The target is a GAF domain-containing protein from Sphingomonas, and the sequence shown may be only one of its domains.

Target: MGITFYTPPPEPNDEPDRARAVVASGALEVIDDPELNALVERARALLGTSMAAVSIVHEEWQYLIAAVGLKPGVYGRRTSFCGHAVAGQSDMFLVPDAGVDPRFAGNPAVVDGMLRFYVGAVLRNDDGQPLGALCAFDPLPRTSLTPRQEQQFRELSRTVMKRVAELRELVNG

Starting binder, a 65-residue minibinder: MYEEHKELLERALEFDEERGSIALYIGSLIFEDENRELVRDFLDSGDEEKLEEIRERAKEYAFNQ

Folding the sequences together gives this model.
Amino acid sequence: MGITFYTPPPEPNDEPDRARAVVASGALEVIDDPELNALVERARALLGTSMAAVSIVHEEWQYLIAAVGLKPGVYGRRTSFCGHAVAGQSDMFLVPDAGVDPRFAGNPAVVDGMLRFYVGAVLRNDDGQPLGALCAFDPLPRTSLTPRQEQQFRELSRTVMKRVAELRELVNG
Amino acid sequence: MYEEHKELLERALEFDEERGSIALYIGSLIFEDENRELVRDFLDSGDEEKLEEIRERAKEYAFNQ
């Protein structure tokens, strides 16, 4: 066991406003929602990966508020791929093979054989703030998405945000 | 939920700051009493055998649904 090098996610330019948007979204209050679980399963099936999740990035953590192929819960932001997705400029973050990517080859999840392929569709609120990602990932590398897969994956991410908003409304009134 | 164990999560994060080894898996791991006790024992003692056991449990916990 030794020290491995990987690139932690950069801090997004507007992290205080992003963090307020995460709290305001109510996403961190979501517990075991059947509709989110079904959306995550649809993403996994669409892309043919072994794992998928809705990941909300907040402070030092990513909160997998829905997941298939791994347990929902709280995981570290520093080692996350979704942290990179929210810090970037694009609506999608794709890593076809983390094992040959200098940013990730030393990442503990990659070194441990858990993850080679990652794709995330950034989850944005109505103001455009990135809260996290709908993601799919696999222990084996894959090629990029087809145009149909990309279109449908983006649509699923919007449906995820619609569901999060519905859940917040149920709590608020 | 995570607030109930925030102190332990913060200690684990501080310990594994550059590598992220424990923090990769620790969130779901510490919600079970037995696993939480192991993590706390490791953080208190620095015993490398406990670190290796934590890693193995974390992999099993995360992917043994």

The site centres on target strand residues Trp61, Tyr63 and Gly73 to Gly76. Around them lie the Gly69 to Pro72 loop, the N-terminal segment Met1 to Tyr6, and a largely nonpolar patch comprising Thr79, Pro108, Ala109 and Met114, with acidic Asp112 alongside.

All structures and binding outcomes here are computed rather than measured. Each design is compared with its parent, the best design up to that point, and mutations always refer to the binder.

## Design 1

p.Arg19Tyr replaces a charged loop residue with an aromatic one, and p.Lys59Arg keeps a positive charge in helix 4. The starting binder has no reliable placement on the target, so neither original residue has known partners. With these mutations, binding is expected to decrease relative to the parent. The variant is also unplaced, leaving the loss unexplained.

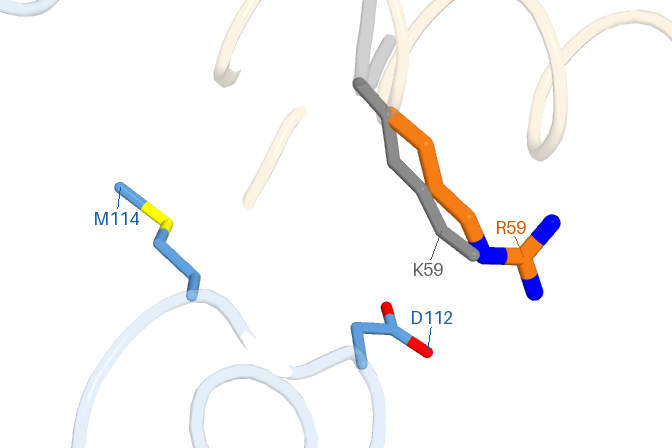
p.Lys59Arg near target Asp112 and Met114, with the old side chain gray, the new one orange and target residues blue. Here and below, any dashes link polar atoms that lie close in one sampled model; a bond that most other predictions lack is treated as absent in the text.

## Design 2

p.Tyr2His and p.Leu9Ile introduce a smaller ring and a β-branched side chain into helix 1, at positions without defined contacts. Versus the parent, this variant is predicted to bind about equally well. Its docking remains uncertain, and neither mutation is kept.

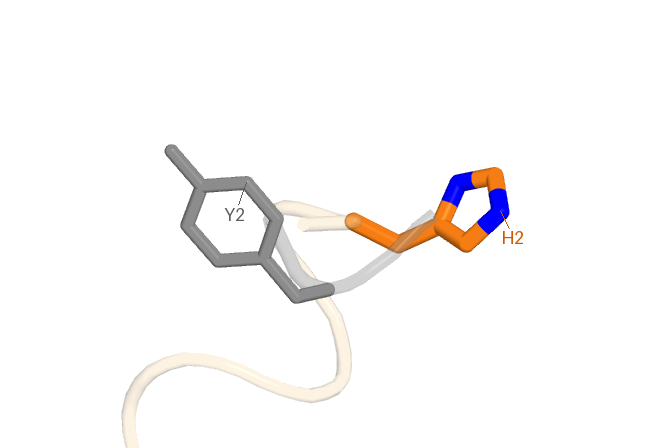
p.Tyr2His, with the parent laid onto the new pose and no target residue close enough to draw.

## Design 3

p.Ser28Ile in helix 2 and p.Gln65Tyr at the C-terminus replace polar residues of unknown contacts with larger, more hydrophobic ones. Once both are in the sequence, predicted affinity is lower. The added nonpolar surface yields no dependable interface.

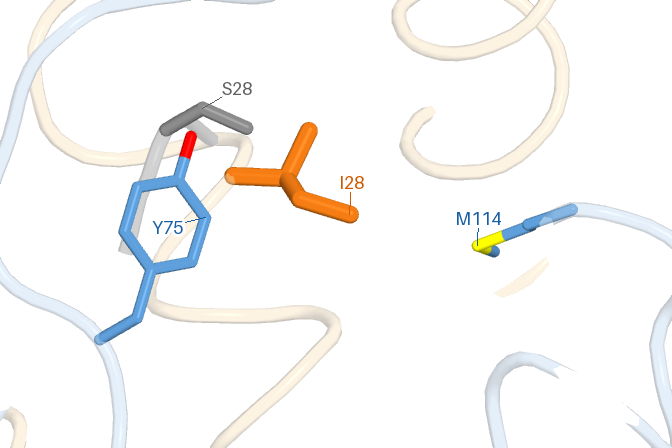
p.Ser28Ile near target Tyr75 and Met114, with the parent laid onto the new pose.

## Design 4

p.Tyr25Lys trades a ring for a charge in helix 2, while p.Ala62Phe adds a ring to helix 4. Neither original residue has an assigned partner. Binding is expected to weaken relative to the parent. Without a credible complex, the effect cannot be traced to either position.

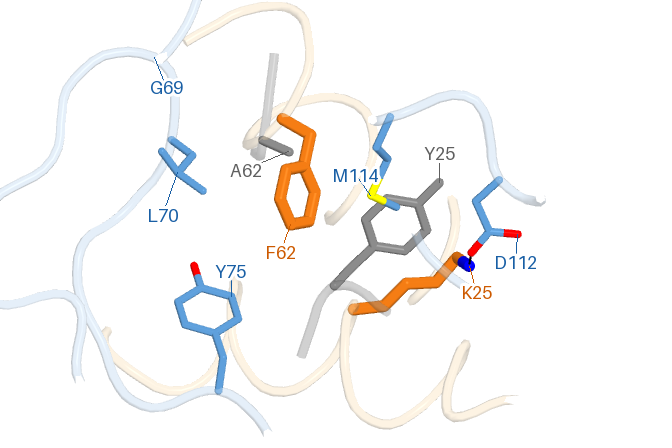
p.Ala62Phe and p.Tyr25Lys with target Gly69, Leu70, Tyr75, Asp112 and Met114, the parent laid onto the new pose.

## Design 5

p.Arg19Tyr returns alongside p.Phe63Ile, which removes an aromatic ring from helix 4. The parent's contacts at both positions are undetermined. This variant is predicted to be the weaker binder, and it too lacks a settled position. Tyr19 is common to two setbacks, although it is not tested alone.

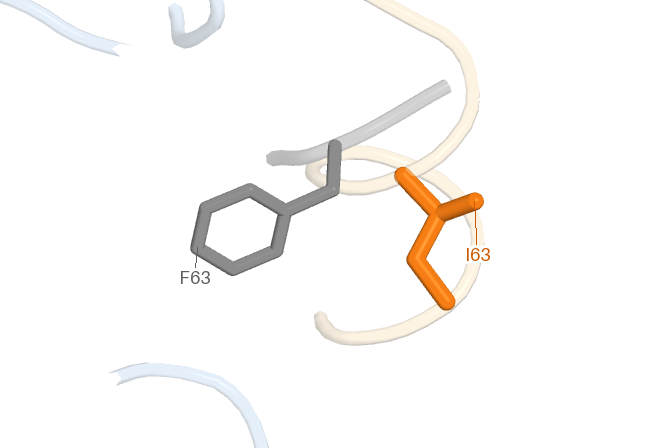
p.Phe63Ile, with the parent laid onto the new pose and no target residue within drawing range.

## Design 6

p.Glu17Arg reverses a charge in helix 1, and p.Arg55Met removes one from helix 4, both at positions with no established contacts. Predicted affinity is essentially unchanged. No convincing binding mode emerges, and the parent stands.

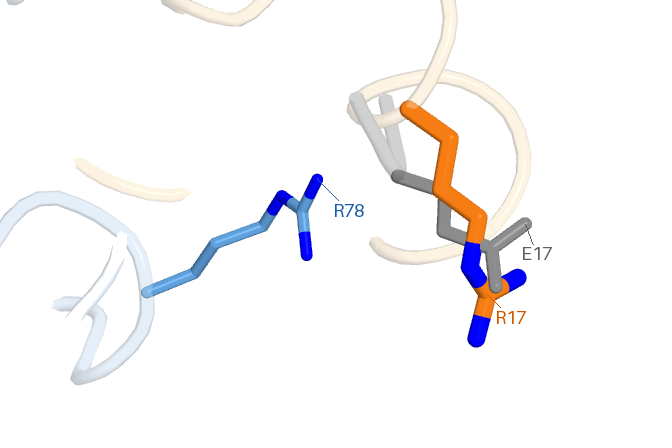
p.Glu17Arg near target Arg78.

## Design 7

p.Tyr61Asp and p.Phe63Ala strip two aromatic side chains, whose partners are unresolved, from the end of helix 4. Binding is expected to fall below the parent's. Docking stays ambiguous, but both designs lacking Phe63 fare worse, which suggests that its ring is useful.

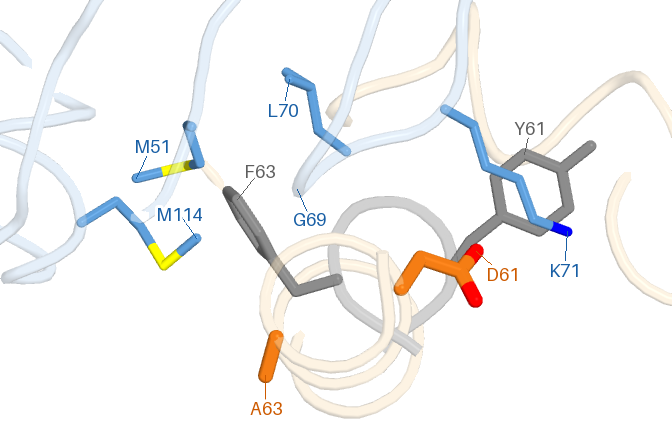
p.Phe63Ala and p.Tyr61Asp with target Met51, Gly69, Leu70, Lys71 and Met114.

## Design 8

p.Phe15Leu shrinks a hydrophobic residue in helix 1, and p.Gly27Leu adds a side chain in helix 2. Neither position has reliable contacts in the parent. The variant is predicted to bind less well. Leucine may crowd a space that glycine leaves open, although no trustworthy structure confirms this.

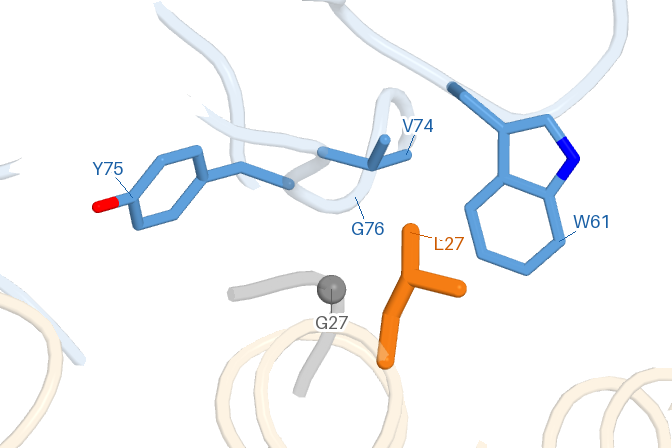
p.Gly27Leu near target Trp61, Val74, Tyr75 and Gly76.

## Design 9

p.Ser28Asp adds a negative charge to helix 2, and p.Leu51Phe enlarges a hydrophobic residue in helix 4. What the original residues touch is unknown. With both in place, computed affinity is about the same. The binder still has no firm placement, and neither mutation is retained.

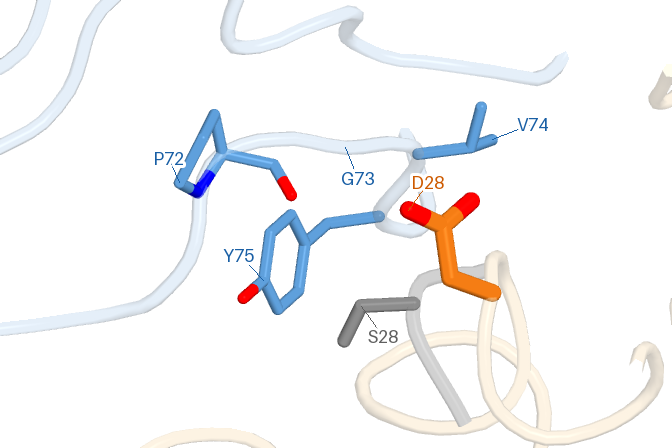
p.Ser28Asp near target Pro72, Gly73, Val74 and Tyr75.

## Design 10

p.Arg19His and p.Asn64Arg remove an arginine from one loop and add one to the C-terminal tail, again without defined parental contacts. Binding is expected to stay level with the parent's. The orientation on the target remains unresolved.

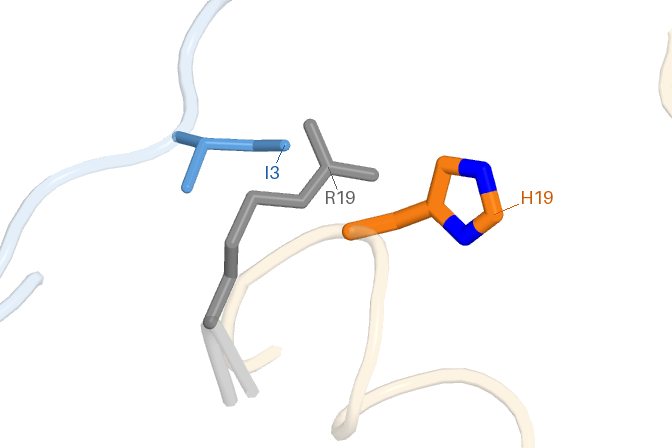
p.Arg19His near target Ile3, with the parent laid onto the new pose.

## Design 11

p.Tyr2Phe removes a hydroxyl from helix 1, and p.Lys59Ile replaces a charge in helix 4 with a branched hydrocarbon. Neither original residue has an identifiable partner. The variant is predicted to be about as good a binder as the parent. It gains no dependable contacts and is set aside.

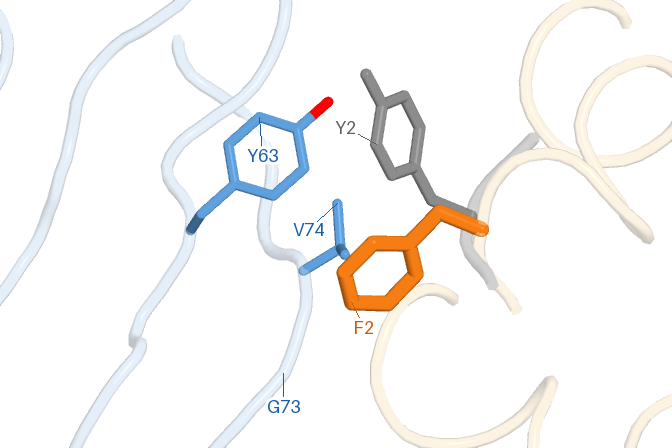
p.Tyr2Phe near target Tyr63, Gly73 and Val74.

## Design 12

p.Tyr2His recurs with p.Ala62Gly, which removes a methyl group from helix 4. Contacts are undefined for both original residues. Predicted affinity is lower, and docking remains uncertain. Since His2 appears tolerated in design 2, Gly62 is the likelier cause, perhaps because glycine loosens the end of the helix.

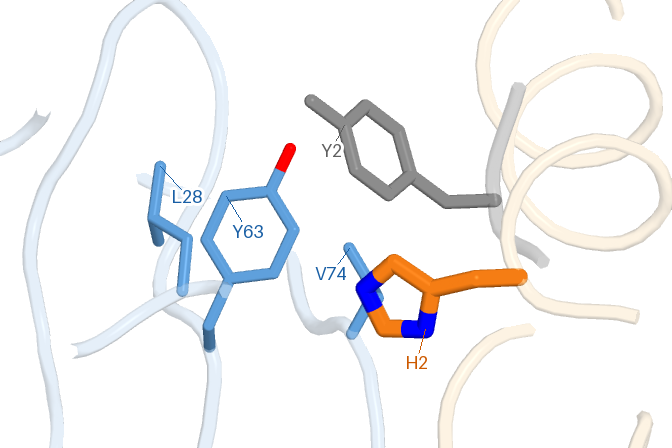
p.Tyr2His near target Leu28, Tyr63 and Val74.

## Design 13

p.Ser28Pro places a rigid ring in helix 2, and p.Ala62Asn places a polar amide in helix 4. Neither original residue has an established contact. Binding is expected to increase relative to the parent, and both mutations are carried forward.

The binder now has a defined position. Pro28 rests against target Lys71 and Tyr75, while the backbone of Asn62 hydrogen bonds to that of target Lys71. Proline's compact ring may fit here better than isoleucine or aspartate. Asparagine may favor a suitable backbone shape, since the bond does not involve its side chain. Their separate contributions are unknown.

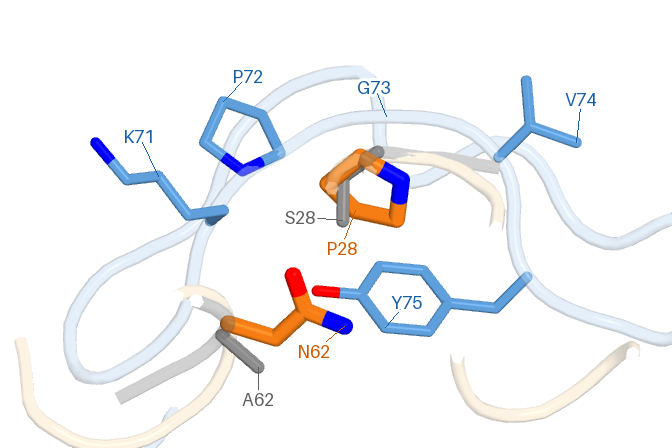
p.Ser28Pro and p.Ala62Asn with target Lys71, Pro72, Gly73, Val74 and Tyr75.

## Design 14

p.Glu18Asp shortens a loop residue that only grazes target Gly2 and Ile3. p.Leu24Phe enlarges a helix 2 residue lying against target Pro108 and Ala109. Versus the parent, this variant is predicted to be the stronger binder, and it becomes the new parent.

Asp18 makes no persistent contact, whereas Phe24 keeps both of leucine's partners and adds target Thr79 and Met114. Binder Ser21 and Tyr25 also gain contact with target Pro108, and Tyr25 with target Asp112. The broad ring probably fills this nonpolar patch more completely, although Asp18 may contribute indirectly.

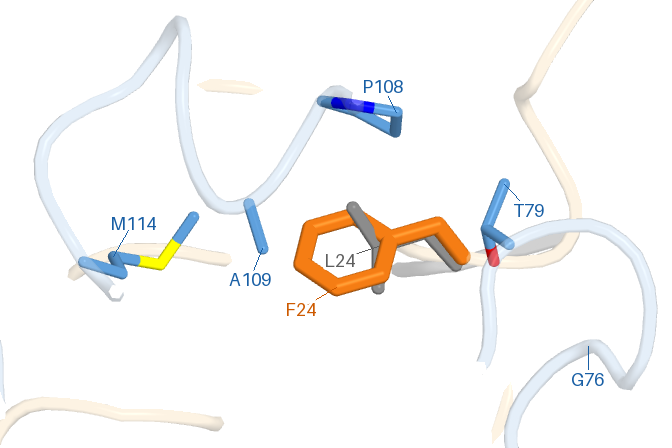
p.Leu24Phe with target Gly76, Thr79, Pro108, Ala109 and Met114.

## Design 15

p.Phe15Leu alters a helix 1 residue with no lasting target contact. p.Asn62Met replaces the residue whose backbone bonds to target Lys71. Once both are present, predicted affinity is far lower.

Leu15 stays off the interface. Met62 keeps the backbone bond and reaches target Tyr75 and Met114, but the binder shifts. It gains contacts with target Tyr63, Leu70 and Val74, while losing the backbone bond from binder Ala23 to target Gly76, the Tyr25 contact with target Asp112 and the Pro28 contact with target Lys71. Methionine may pull helix 2 out of register, or Leu15, shared with design 8, may disturb the binder's own packing.

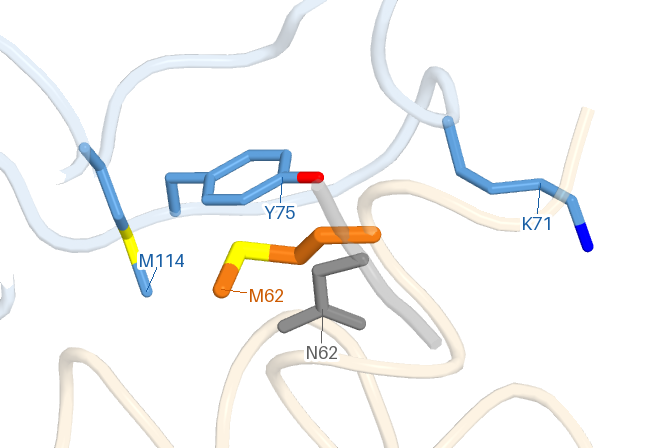
p.Asn62Met with target Lys71, Tyr75 and Met114.

## Design 16

p.Ser21His enlarges a loop residue touching target Pro108. p.Ala23Thr alters a helix 2 residue that lies against target Trp61 and shares a backbone hydrogen bond with target Gly76. Binding is expected to improve on the parent's, and both mutations are kept.

The new residues retain the same partners, while binder Tyr2 loses target Val74 and binder Tyr25 loses target Pro108. These contacts do not explain the gain, though the larger side chains may fit their existing neighbors more closely.

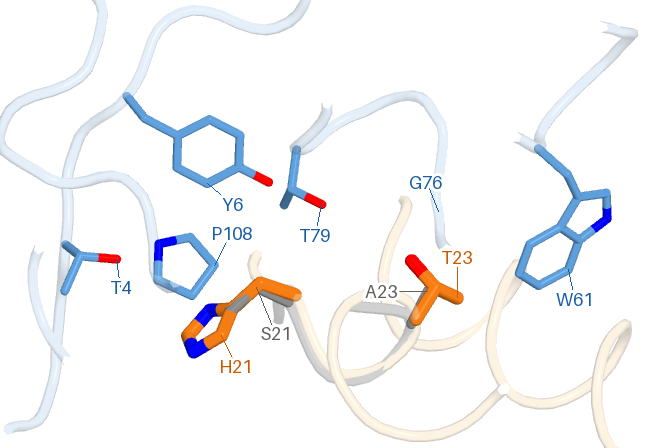
p.Ala23Thr and p.Ser21His with target Thr4, Tyr6, Trp61, Gly76, Thr79 and Pro108.

## Design 17

p.Gly20Arg adds a long, charged side chain to a loop position that brushes target Tyr6 and Arg78. p.Phe24Met replaces the ring contacting target Thr79, Pro108, Ala109 and Met114. The variant is predicted to bind more weakly than the parent.

Arg20 finds no stable partner, and Met24 loses target Thr79, although binder Tyr2 regains target Val74. Like leucine, methionine seems to cover less of the patch than phenylalanine. Arginine may also restrict the loop or repel target Arg78.

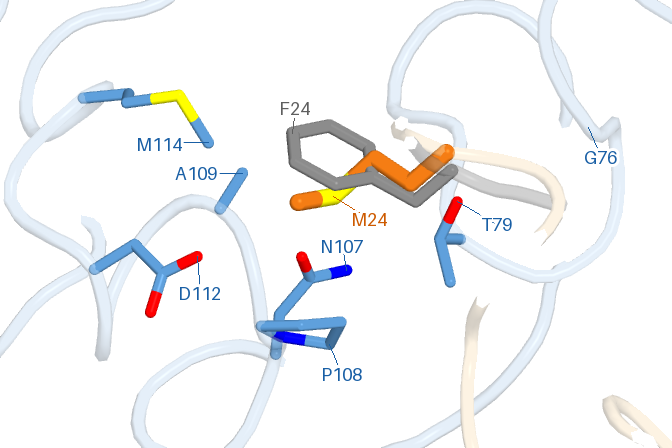
p.Phe24Met with target Gly76, Thr79, Asn107, Pro108, Ala109, Asp112 and Met114.

## Design 18

p.Arg40Glu reverses a charge in helix 3, and p.Leu51Phe returns in helix 4. Neither original residue consistently touches the target. With the pair in the sequence, predicted affinity is higher, and this design becomes the parent.

Glu40 remains off the interface, but Phe51 reaches target Met1 and Gly2. Binder Arg19 and His21 gain hydrogen bonds to the backbones of target Tyr6 and Gly2, respectively, and binder Tyr2 meets target Tyr63. The ring may help hold the target's N-terminal segment. Design 9 carries Phe51 without benefit, so its value may depend on an already docked binder, or Glu40 may contribute.

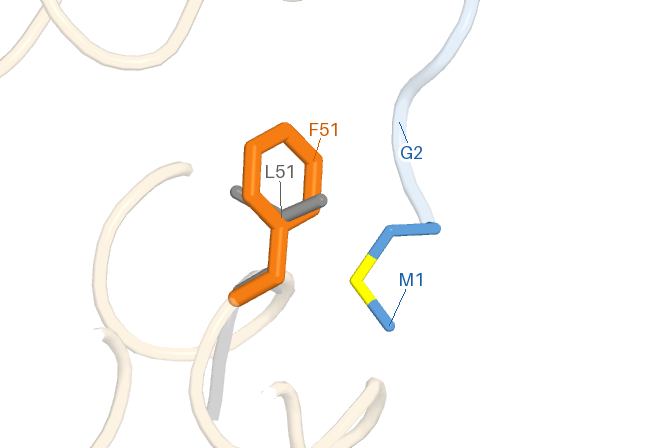
p.Leu51Phe with target Met1 and Gly2.

## Design 19

p.Ile54Val shortens a helix 4 residue with no sustained target contact. p.Gln65Arg changes the terminal residue, which lies against target Gly69, Leu70 and Lys71. Binding is expected to decrease relative to the parent, so neither mutation is kept.

Val54 remains clear of the target, while Arg65 keeps Gly69 and Leu70 but loses Lys71. Repulsion between the two positive side chains is plausible, as is looser internal packing around valine.

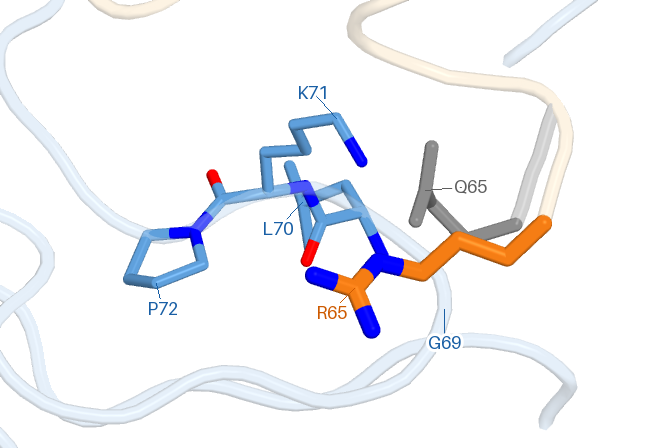
p.Gln65Arg with target Gly69, Leu70, Lys71 and Pro72.

## The resulting interface

The best design overall is design 18: MYEEHKELLERALEFDEDRGHITFYIGPLIFEDENRELVEDFLDSGDEEKFEEIRERAKEYNFNQ

It carries p.Glu18Asp, p.Ser21His, p.Ala23Thr, p.Leu24Phe, p.Ser28Pro, p.Arg40Glu, p.Leu51Phe and p.Ala62Asn. It is predicted to bind far better than the starting binder, through a confidently modelled interface.

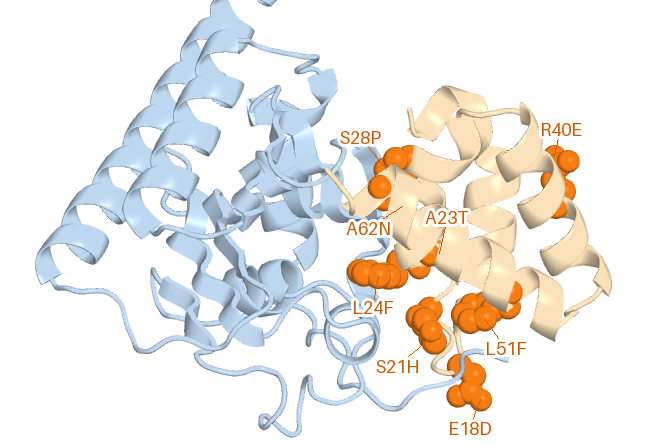
The final complex, with the target pale blue, the binder pale orange and side chains that differ from the start as orange spheres.

The predictions favor a binder anchored through helix 2. Position 24 suits an aromatic ring spanning target Thr79, Pro108, Ala109 and Met114, and position 28 suits compact proline against target Lys71 and Tyr75. Small Thr23 touches target Trp61 and bonds through its backbone to target Gly76, while Asn62 makes a similar bond to target Lys71.

Around this core, the modelled binder holds the target's N-terminal segment with Phe42 and Phe51 and with hydrogen bonds from Arg19, Gly20, His21 and Glu48. Binder Tyr2, Leu9 and Leu13 cover target Trp61, and binder Phe63 covers target Leu70, Tyr75 and Met114. Target Asp112 takes a hydrogen bond from Tyr25 and a salt bridge from Arg55.

Because mutations come in pairs, individual liabilities are inferred. The predictions disfavor losing the rings at binder positions 15, 24 and 63, placing arginine at 20 or 65, and putting glycine or a large hydrophobic residue at 62. They also argue against adding contacts at the cost of shifting helix 2 from its target partners.